Engineer: Which surface of the target does the binder cover?

Analyst: It covers an exposed strand edge, a neighboring hydrophobic patch and part of a helix on a LytTR family DNA-binding domain-containing protein from Gemmatimonas sp. Every structure and effect here is computed, and none is confirmed by experiment.

Engineer: The target sequence is MTEHGTVHVVPVRDIEWVQADGYNLWLHTATRAWLIRERMHRMEARLQPIGFLRVHRSALVRLNAIQSIESPDNTELSAVLHSGTRVKLARDRLNALRNAL

The starting nanobody is QVKLQESGGGLVQPGGSLRLSCASSVPISIFDVMGWYRQAPGKQRELVAGISSDGSIKYADSVKGRFTISRDDAKNTVFLQMNSLTTEDTAVYYCNANILVGLYILDYWGQGTQVTVSS

Folding the sequences together gives this model.
């Protein structure tokens, strides 16, 4: 499999969340991120069947990585991941998230 | 089988320049993103610059304006032009390429090239 140098095979199921960054996406685990050339709506279509949900126009989250939903000032919502990462949650996505959990 | 080979590292004085090359054993058009990471002693590996297959570019804030990433698909090579170097740029520089295939990221690394900036 790996010969000279290193290659890592990372299942996308191990990604905790996806963050939009211009024309690219950051795919995050707790310890690392990968920059991938792809549009968010296409990534959403690819990952939704394996347990990801679009929670904000800039964020797609693996459902089982979510620890809690917080609204510290009652105007901003966050999905808080088991890793401690806080991901923006759009108000109009709250019910979809609650129903999927 | 994919191999990435860095070259162009070395010793340079502050304010100087270096150009790193990363040659790929396969066409670089197959990768979603190629780029450069660096790791200084005692620090975590960090992104320096990335270039996507469509030519979109991302830089770390610490190198923006000083470093330029480019690609030459005909030569299967990605370059990092590093100008106005400081001692803070001293690190091992690694070529990275990744591709999303189905539900897997294939994440390829070179062995690294040392860049040392000192007077």
């Amino acid at each position: 499999m790996t010969e000279h140098g290193t290659v890592h095979v990372v299942p996308v199921r191990d990604i905790e969340w996806v963050q939009a960054d211009g024309y690219n996406l950051w795919l995050h685990t707790a310890t690392r991120a990968w920059l991938i050339r792809e549009r968010m709506h296409r990534m959403e279509a690819r990952l939704q069947p394996i347990g990801f949900l679009r929670v904000h126009r800039s964020a797609l989250v693996r459902l089982n990585a979510i620890q809690s939903i917080e609204s510290p000032d009652n105007t901003e919502l966050s999905a808080v991941l088991h890793s401690g990462t806080r991901v923006k949650l759009a108000r109009d996505r709250l019910n979809a998230l609650r129903n999927a959990l | 089988q994919v191999k990435l080979q860095e070259s162009g590292g070395g010793l340079v004085q502050p304010g100087g320049s270096l150009r790193l090359s990363c040659a790929s054993s396969v066409p670089i058009s197959i990768f979603d993103v190629m780029g450069w990471y660096r790791q200084a002693p005692g620090k975590q590996r960090e992104l320096v610059a990335g270039i996507s297959s469509d030519g979109s570019i991302k830089y770390a804030d610490s190198v923006k304006g000083r470093f330029t990433i480019s690609r030459d698909d005909a030569k299967n090579t990605v370059f990092l032009q590093m100008n106005s170097l400081t001692t803070e740029d001293t690190a091992v520089y690694y070529c990275n390429a990744n591709i999303l295939v189905g539900l897997y990221i294939l994440d390829y690394w070179g062995q690294g090239t040392q860049v040392t900036v000192s007077s």

Numbering runs sequentially along each chain, with no antibody scheme. How do they fit together?

Analyst: The binder's CDR3 and the framework just after it pair backbone to backbone with target T6, H8, V10 and V12. CDR1 lies against target L35 and I36, and CDR2 reaches target D21 and R37.

Engineer: The first mutant has N98Q and L100H, both in CDR3. N98 grazes target W34, L35 and I36, while L100 rests on target I36, M43 and R46. What happens?

Analyst: The pair brings a predicted loss. The pose shifts, Q98 has no lasting contact, and H100 only brushes target R46. A polar ring may suit that largely greasy patch less than leucine does, though either edit could be responsible.

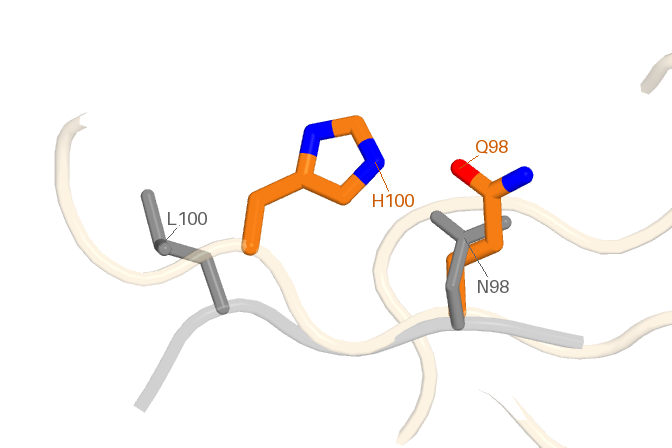
L100H and N98Q, with the old binder laid onto the new pose and no target residue near enough to draw; close-ups show old side chains gray, new ones orange and target residues blue. Each close-up shows one of several predicted models, with close polar atoms joined by dashes; only those that persist from model to model count as bonds in the text.

Engineer: What about V33F with N98W? V33, in CDR1, sits against target L35 and I36, beside N98's faint contacts.

Analyst: That is a predicted loss. F33 keeps only target L35, and W98 meets target W34 and I36. Binder L100, L103 and I105 lose contact with target M43, R46 and L27 respectively, so the bulky rings may be displacing CDR3.

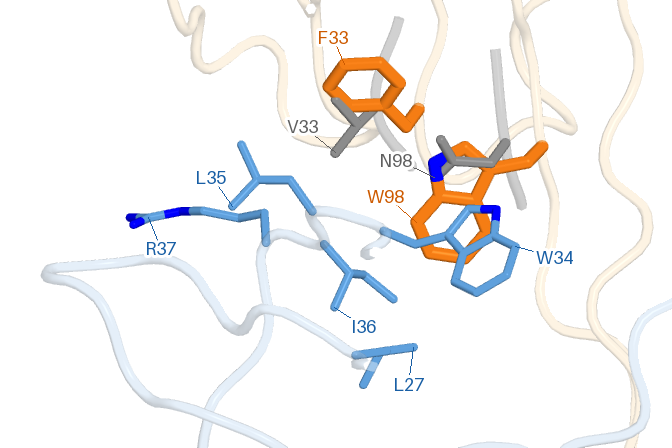
N98W and V33F beside target W34, L35 and I36.

Engineer: And N98R alone, replacing the asparagine that skims target W34, L35 and I36?

Analyst: The predicted loss is large, and no reliable pose emerges. A long, charged side chain probably fits poorly beside these hydrophobic residues.

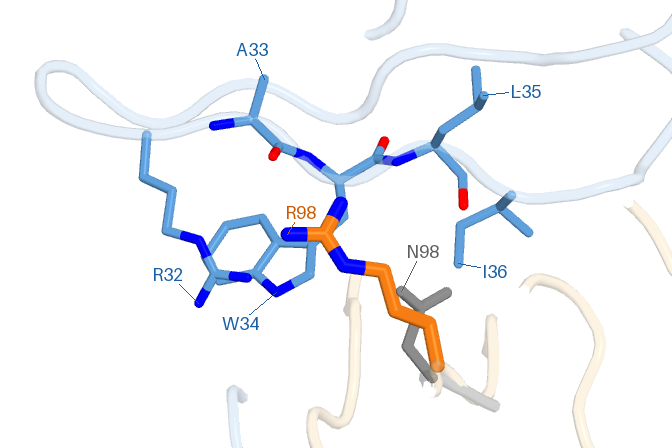
N98R laid onto the earlier pose, near target W34, L35 and I36.

Engineer: Take G102D with D107N, in CDR3. G102's backbone hydrogen-bonds to target R46. D107 pairs with target H8, hydrogen-bonds to target W34 and forms a salt bridge with target R32.

Analyst: A large predicted loss follows, with the binder's placement uncertain. Asparagine lacks the charge for that salt bridge, and the loop may need glycine's flexibility, but the effects cannot be separated.

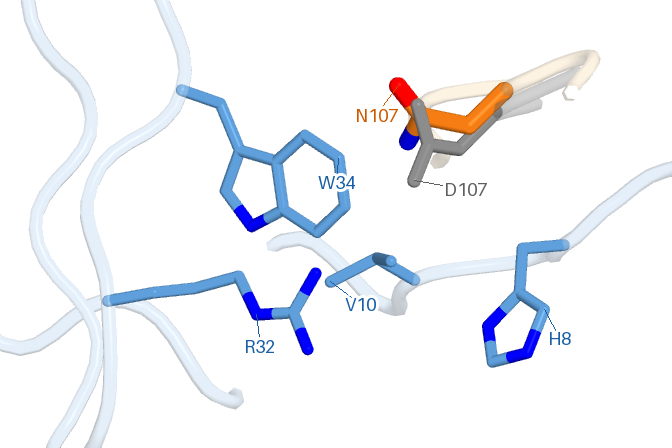
D107N among target H8, R32 and W34.

Engineer: How do K58N and Y108M fare? K58, in CDR2, forms a salt bridge with target D21, and Y108, in CDR3, lies on target V7.

Analyst: They give a predicted loss. N58 hydrogen-bonds to target D21 and touches target L35, M108 stays on target V7, and binder N98 gains a bond to target L35's backbone. However, binder D32 leaves target I36 and binder W109 unpairs from target T6. Losing the charge pair and fraying the strand could both matter.

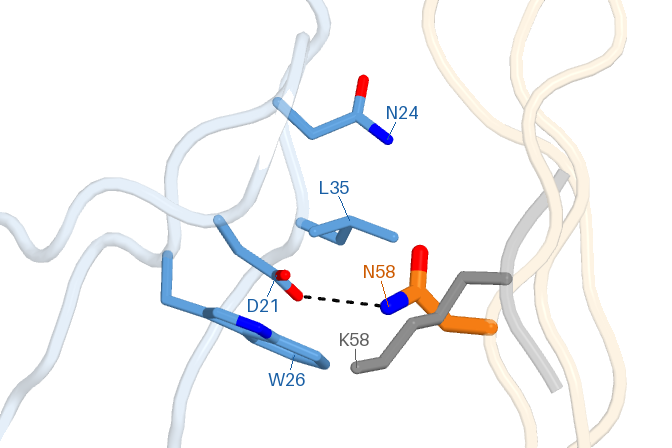
K58N near target D21, N24, W26 and L35.

Engineer: Y104, in CDR3, covers target V9 and P11. What does Y104S do?

Analyst: It causes a large predicted loss and leaves no trustworthy pose. Serine is presumably too small and polar to replace a ring lying across those nonpolar residues.

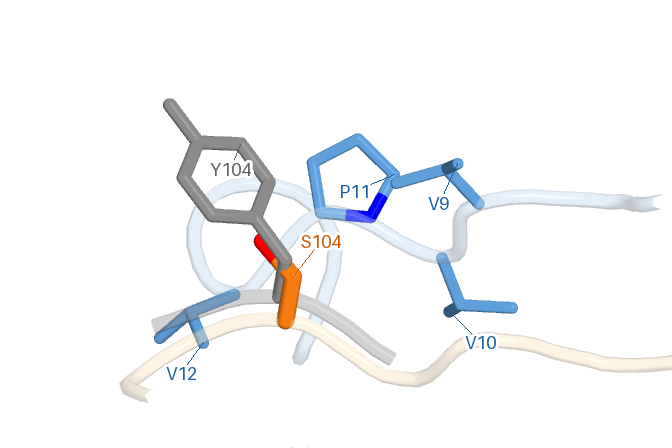
Y104S beside target V9 and P11.

Engineer: Suppose we combine K58Y and D107Q, at the residues that form salt bridges with target D21 and R32.

Analyst: The prediction is a large loss, without a dependable pose. Both charge pairs become impossible, a plausible cause, although neither edit is isolated.

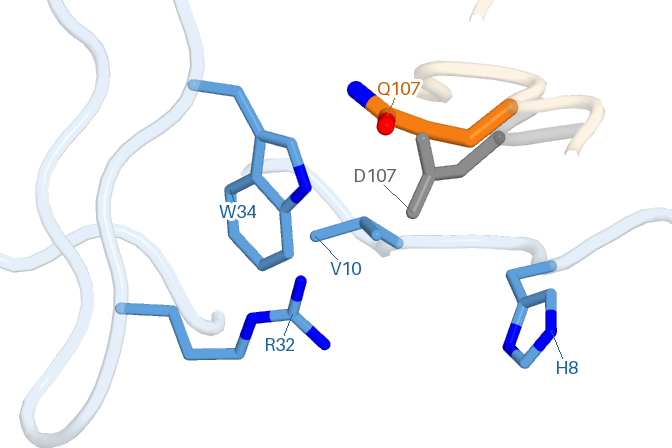
D107Q near target H8, R32 and W34.

Engineer: Next is D32V with N98M. D32, in CDR1, leans on target I36, which N98 lightly touches along with target W34 and L35.

Analyst: Here there is a large predicted loss, and the binder finds no convincing position. Hydrophobic neighbors apparently do not guarantee that greasier side chains will fit.

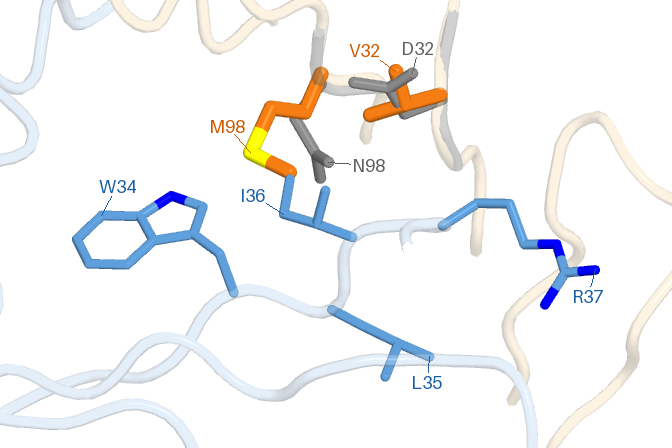
N98M and D32V laid onto the earlier pose, near target W34, L35 and I36.

Engineer: What of G102F and Y108F, where glycine's backbone bonds to target R46 and tyrosine rests on target V7?

Analyst: Together they produce a large predicted loss. Both contacts survive, and binder K58 adds one with target W26, so the contacts do not explain it.

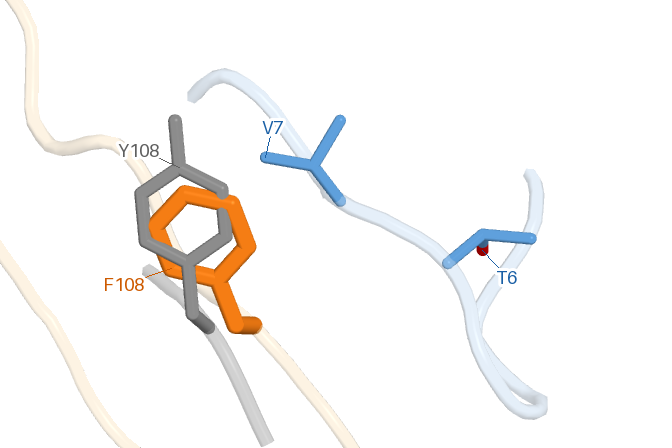
Y108F beside target T6 and V7.

Engineer: And V33T, changing the valine against target L35 and I36?

Analyst: This yields a predicted gain and becomes the best design so far. T33 touches only target L35, and binder K58 replaces framework L47 against target W26. Threonine keeps valine's compact shape while adding a hydroxyl, which may suit a spot near target backbone.

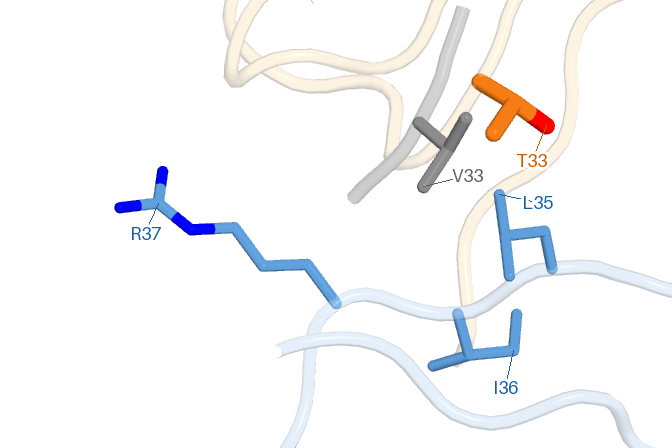
V33T near target L35, I36 and R37.

Engineer: On that design, try S52T in CDR2 and N96Q in CDR3. S52 now just grazes target N24, and N96 grazes target R32.

Analyst: The result is a predicted gain, and both edits carry forward. T52 settles on target L35, perhaps through its added methyl, while Q96 brushes target R32 and W34. Binder N98 bonds to target L35's backbone and binder I105 meets target I15, though binder W109 leaves target H8. Neither edit can claim the credit alone.

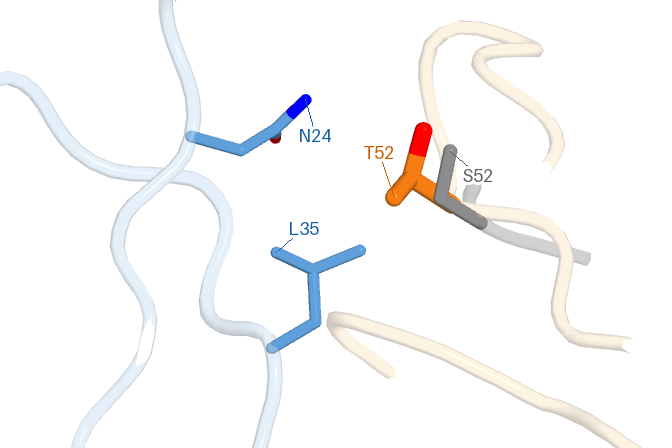
S52T beside target N24 and L35.

Engineer: What does D32M do to the best design so far, where the aspartate rests on target I36?

Analyst: It leads to a large predicted loss. M32 still touches target I36, but binder L100 no longer does, and new contacts from binder K58 to target L35 and binder W109 to target H8 do not compensate. Since the D32V mutant also loses, this position may prefer a polar or acidic residue.

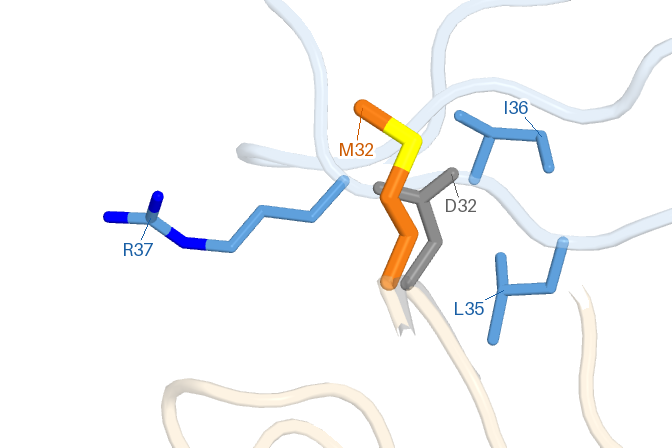
D32M near target L35, I36 and R37.

Engineer: Consider L103I and L106Y, in CDR3. L103 pairs with target V12's backbone and nestles against target R46 and I50, while L106 touches target V9.

Analyst: They amount to a predicted loss. Y106 keeps target V9. I103 keeps the backbone bond, but its side chain trades target R46 and I50 for V12. Branching nearer the backbone may shorten its reach, though L106Y could contribute.

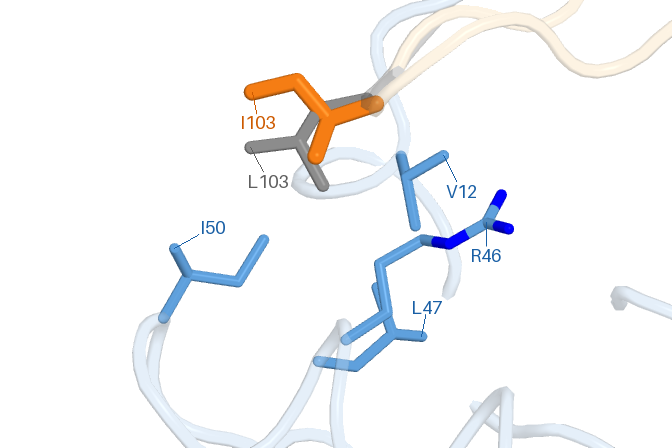
L103I among target V12, R46, L47 and I50.

Engineer: How about S56N with N98H? S56, in CDR2, skims target N24. N98 now rests on target W34 and bonds to target L35's backbone.

Analyst: That pair shows a predicted gain and joins the best design so far. N56 hydrogen-bonds to target N24, H98 preserves both of asparagine's contacts, and binder K58 reaches target L35. The new bond may help, and histidine offers a compact hydrogen-bonding ring, but their shares are unknown.

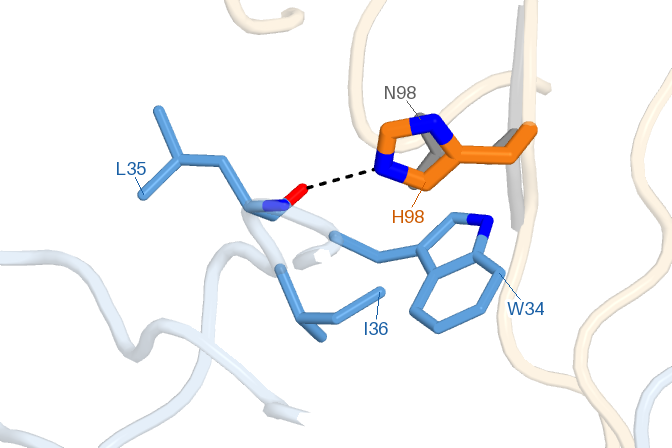
N98H beside target W34, L35 and I36.

Engineer: What follows from Y104R, replacing the ring over target V9 and P11?

Analyst: A large loss is predicted. R104 holds target V9 but misses P11. Binder I105 gains contact with target V10, while binder W109 unpairs from target T6. As with serine, the likely problem is removing a flat ring from a nonpolar surface.

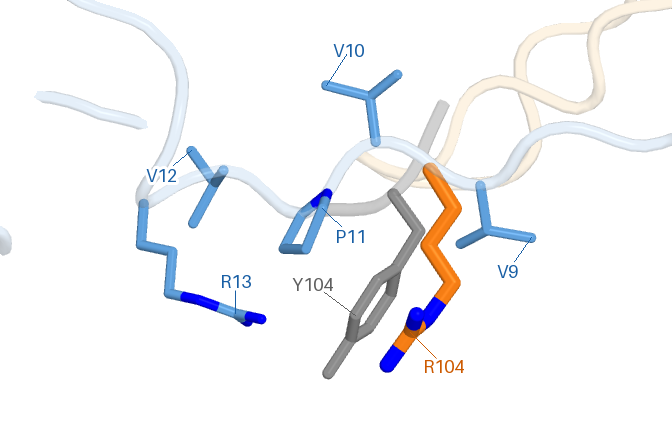
Y104R near target V9, P11 and R13.

Engineer: And S53E with Y108F? S53, in CDR2, has slight contact with target R37, and Y108 lies on target V7.

Analyst: The prediction is essentially unchanged, so neither edit is kept. E53 forms no stable contact, and F108 stays on target V7. The tyrosine hydroxyl seems dispensable, which makes G102F the likelier cause of the earlier loss with Y108F.

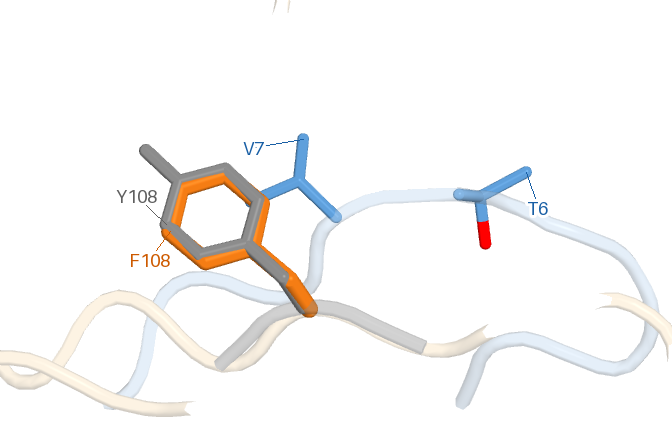
Y108F next to target T6 and V7.

Engineer: Take N56E with L100I. N56 hydrogen-bonds to target N24, and L100 sits on target I36 and M43.

Analyst: This mutant suffers a large predicted loss. E56 merely brushes target N24, and I100 moves over to target V12. The lost hydrogen bond and the vacated hydrophobic patch could each contribute.

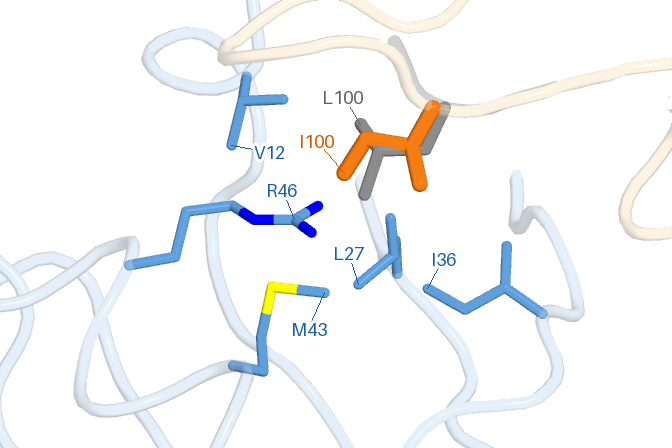
L100I among target V12, I36, M43 and R46.

Engineer: Which design comes out best overall?

Analyst: The one carrying V33T, S52T, N96Q, S56N and N98H. It has a large predicted gain over the start and a confidently modelled interface, in which T33 also hydrogen-bonds to target L35's backbone.

Its sequence is QVKLQESGGGLVQPGGSLRLSCASSVPISIFDTMGWYRQAPGKQRELVAGITSDGNIKYADSVKGRFTISRDDAKNTVFLQMNSLTTEDTAVYYCQAHILVGLYILDYWGQGTQVTVSS

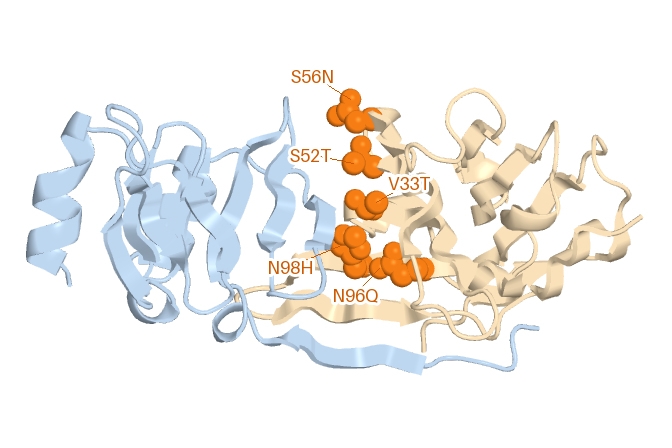
The final complex, with the target pale blue, the binder pale orange and side chains that differ from the start as orange spheres.

Engineer: What does this target want from a binder?

Analyst: The predictions favor a strand that pairs with target T6, H8, V10 and V12. Along it, they favor a ring at binder 104 over target V9 and P11, hydrophobic I105 against target I15 and W34, and tyrosine or phenylalanine at 108 on target V7. Leucines at binder 100 and 103 reach the target's helix and its neighbors. Binder K58 and D107 supply opposite charges for target D21 and R32.

Around target N24, W34 and L35, the predictions favor compact polar residues: binder T33, T52, N56 and H98. They disfavor R98, hydrophobic replacements for D32 and removal of the Y104 ring. With less certainty, since those edits come in pairs, they also disfavor replacing G102, neutralizing the salt bridges, adding bulk at 33 and turning L100 or L103 into isoleucine.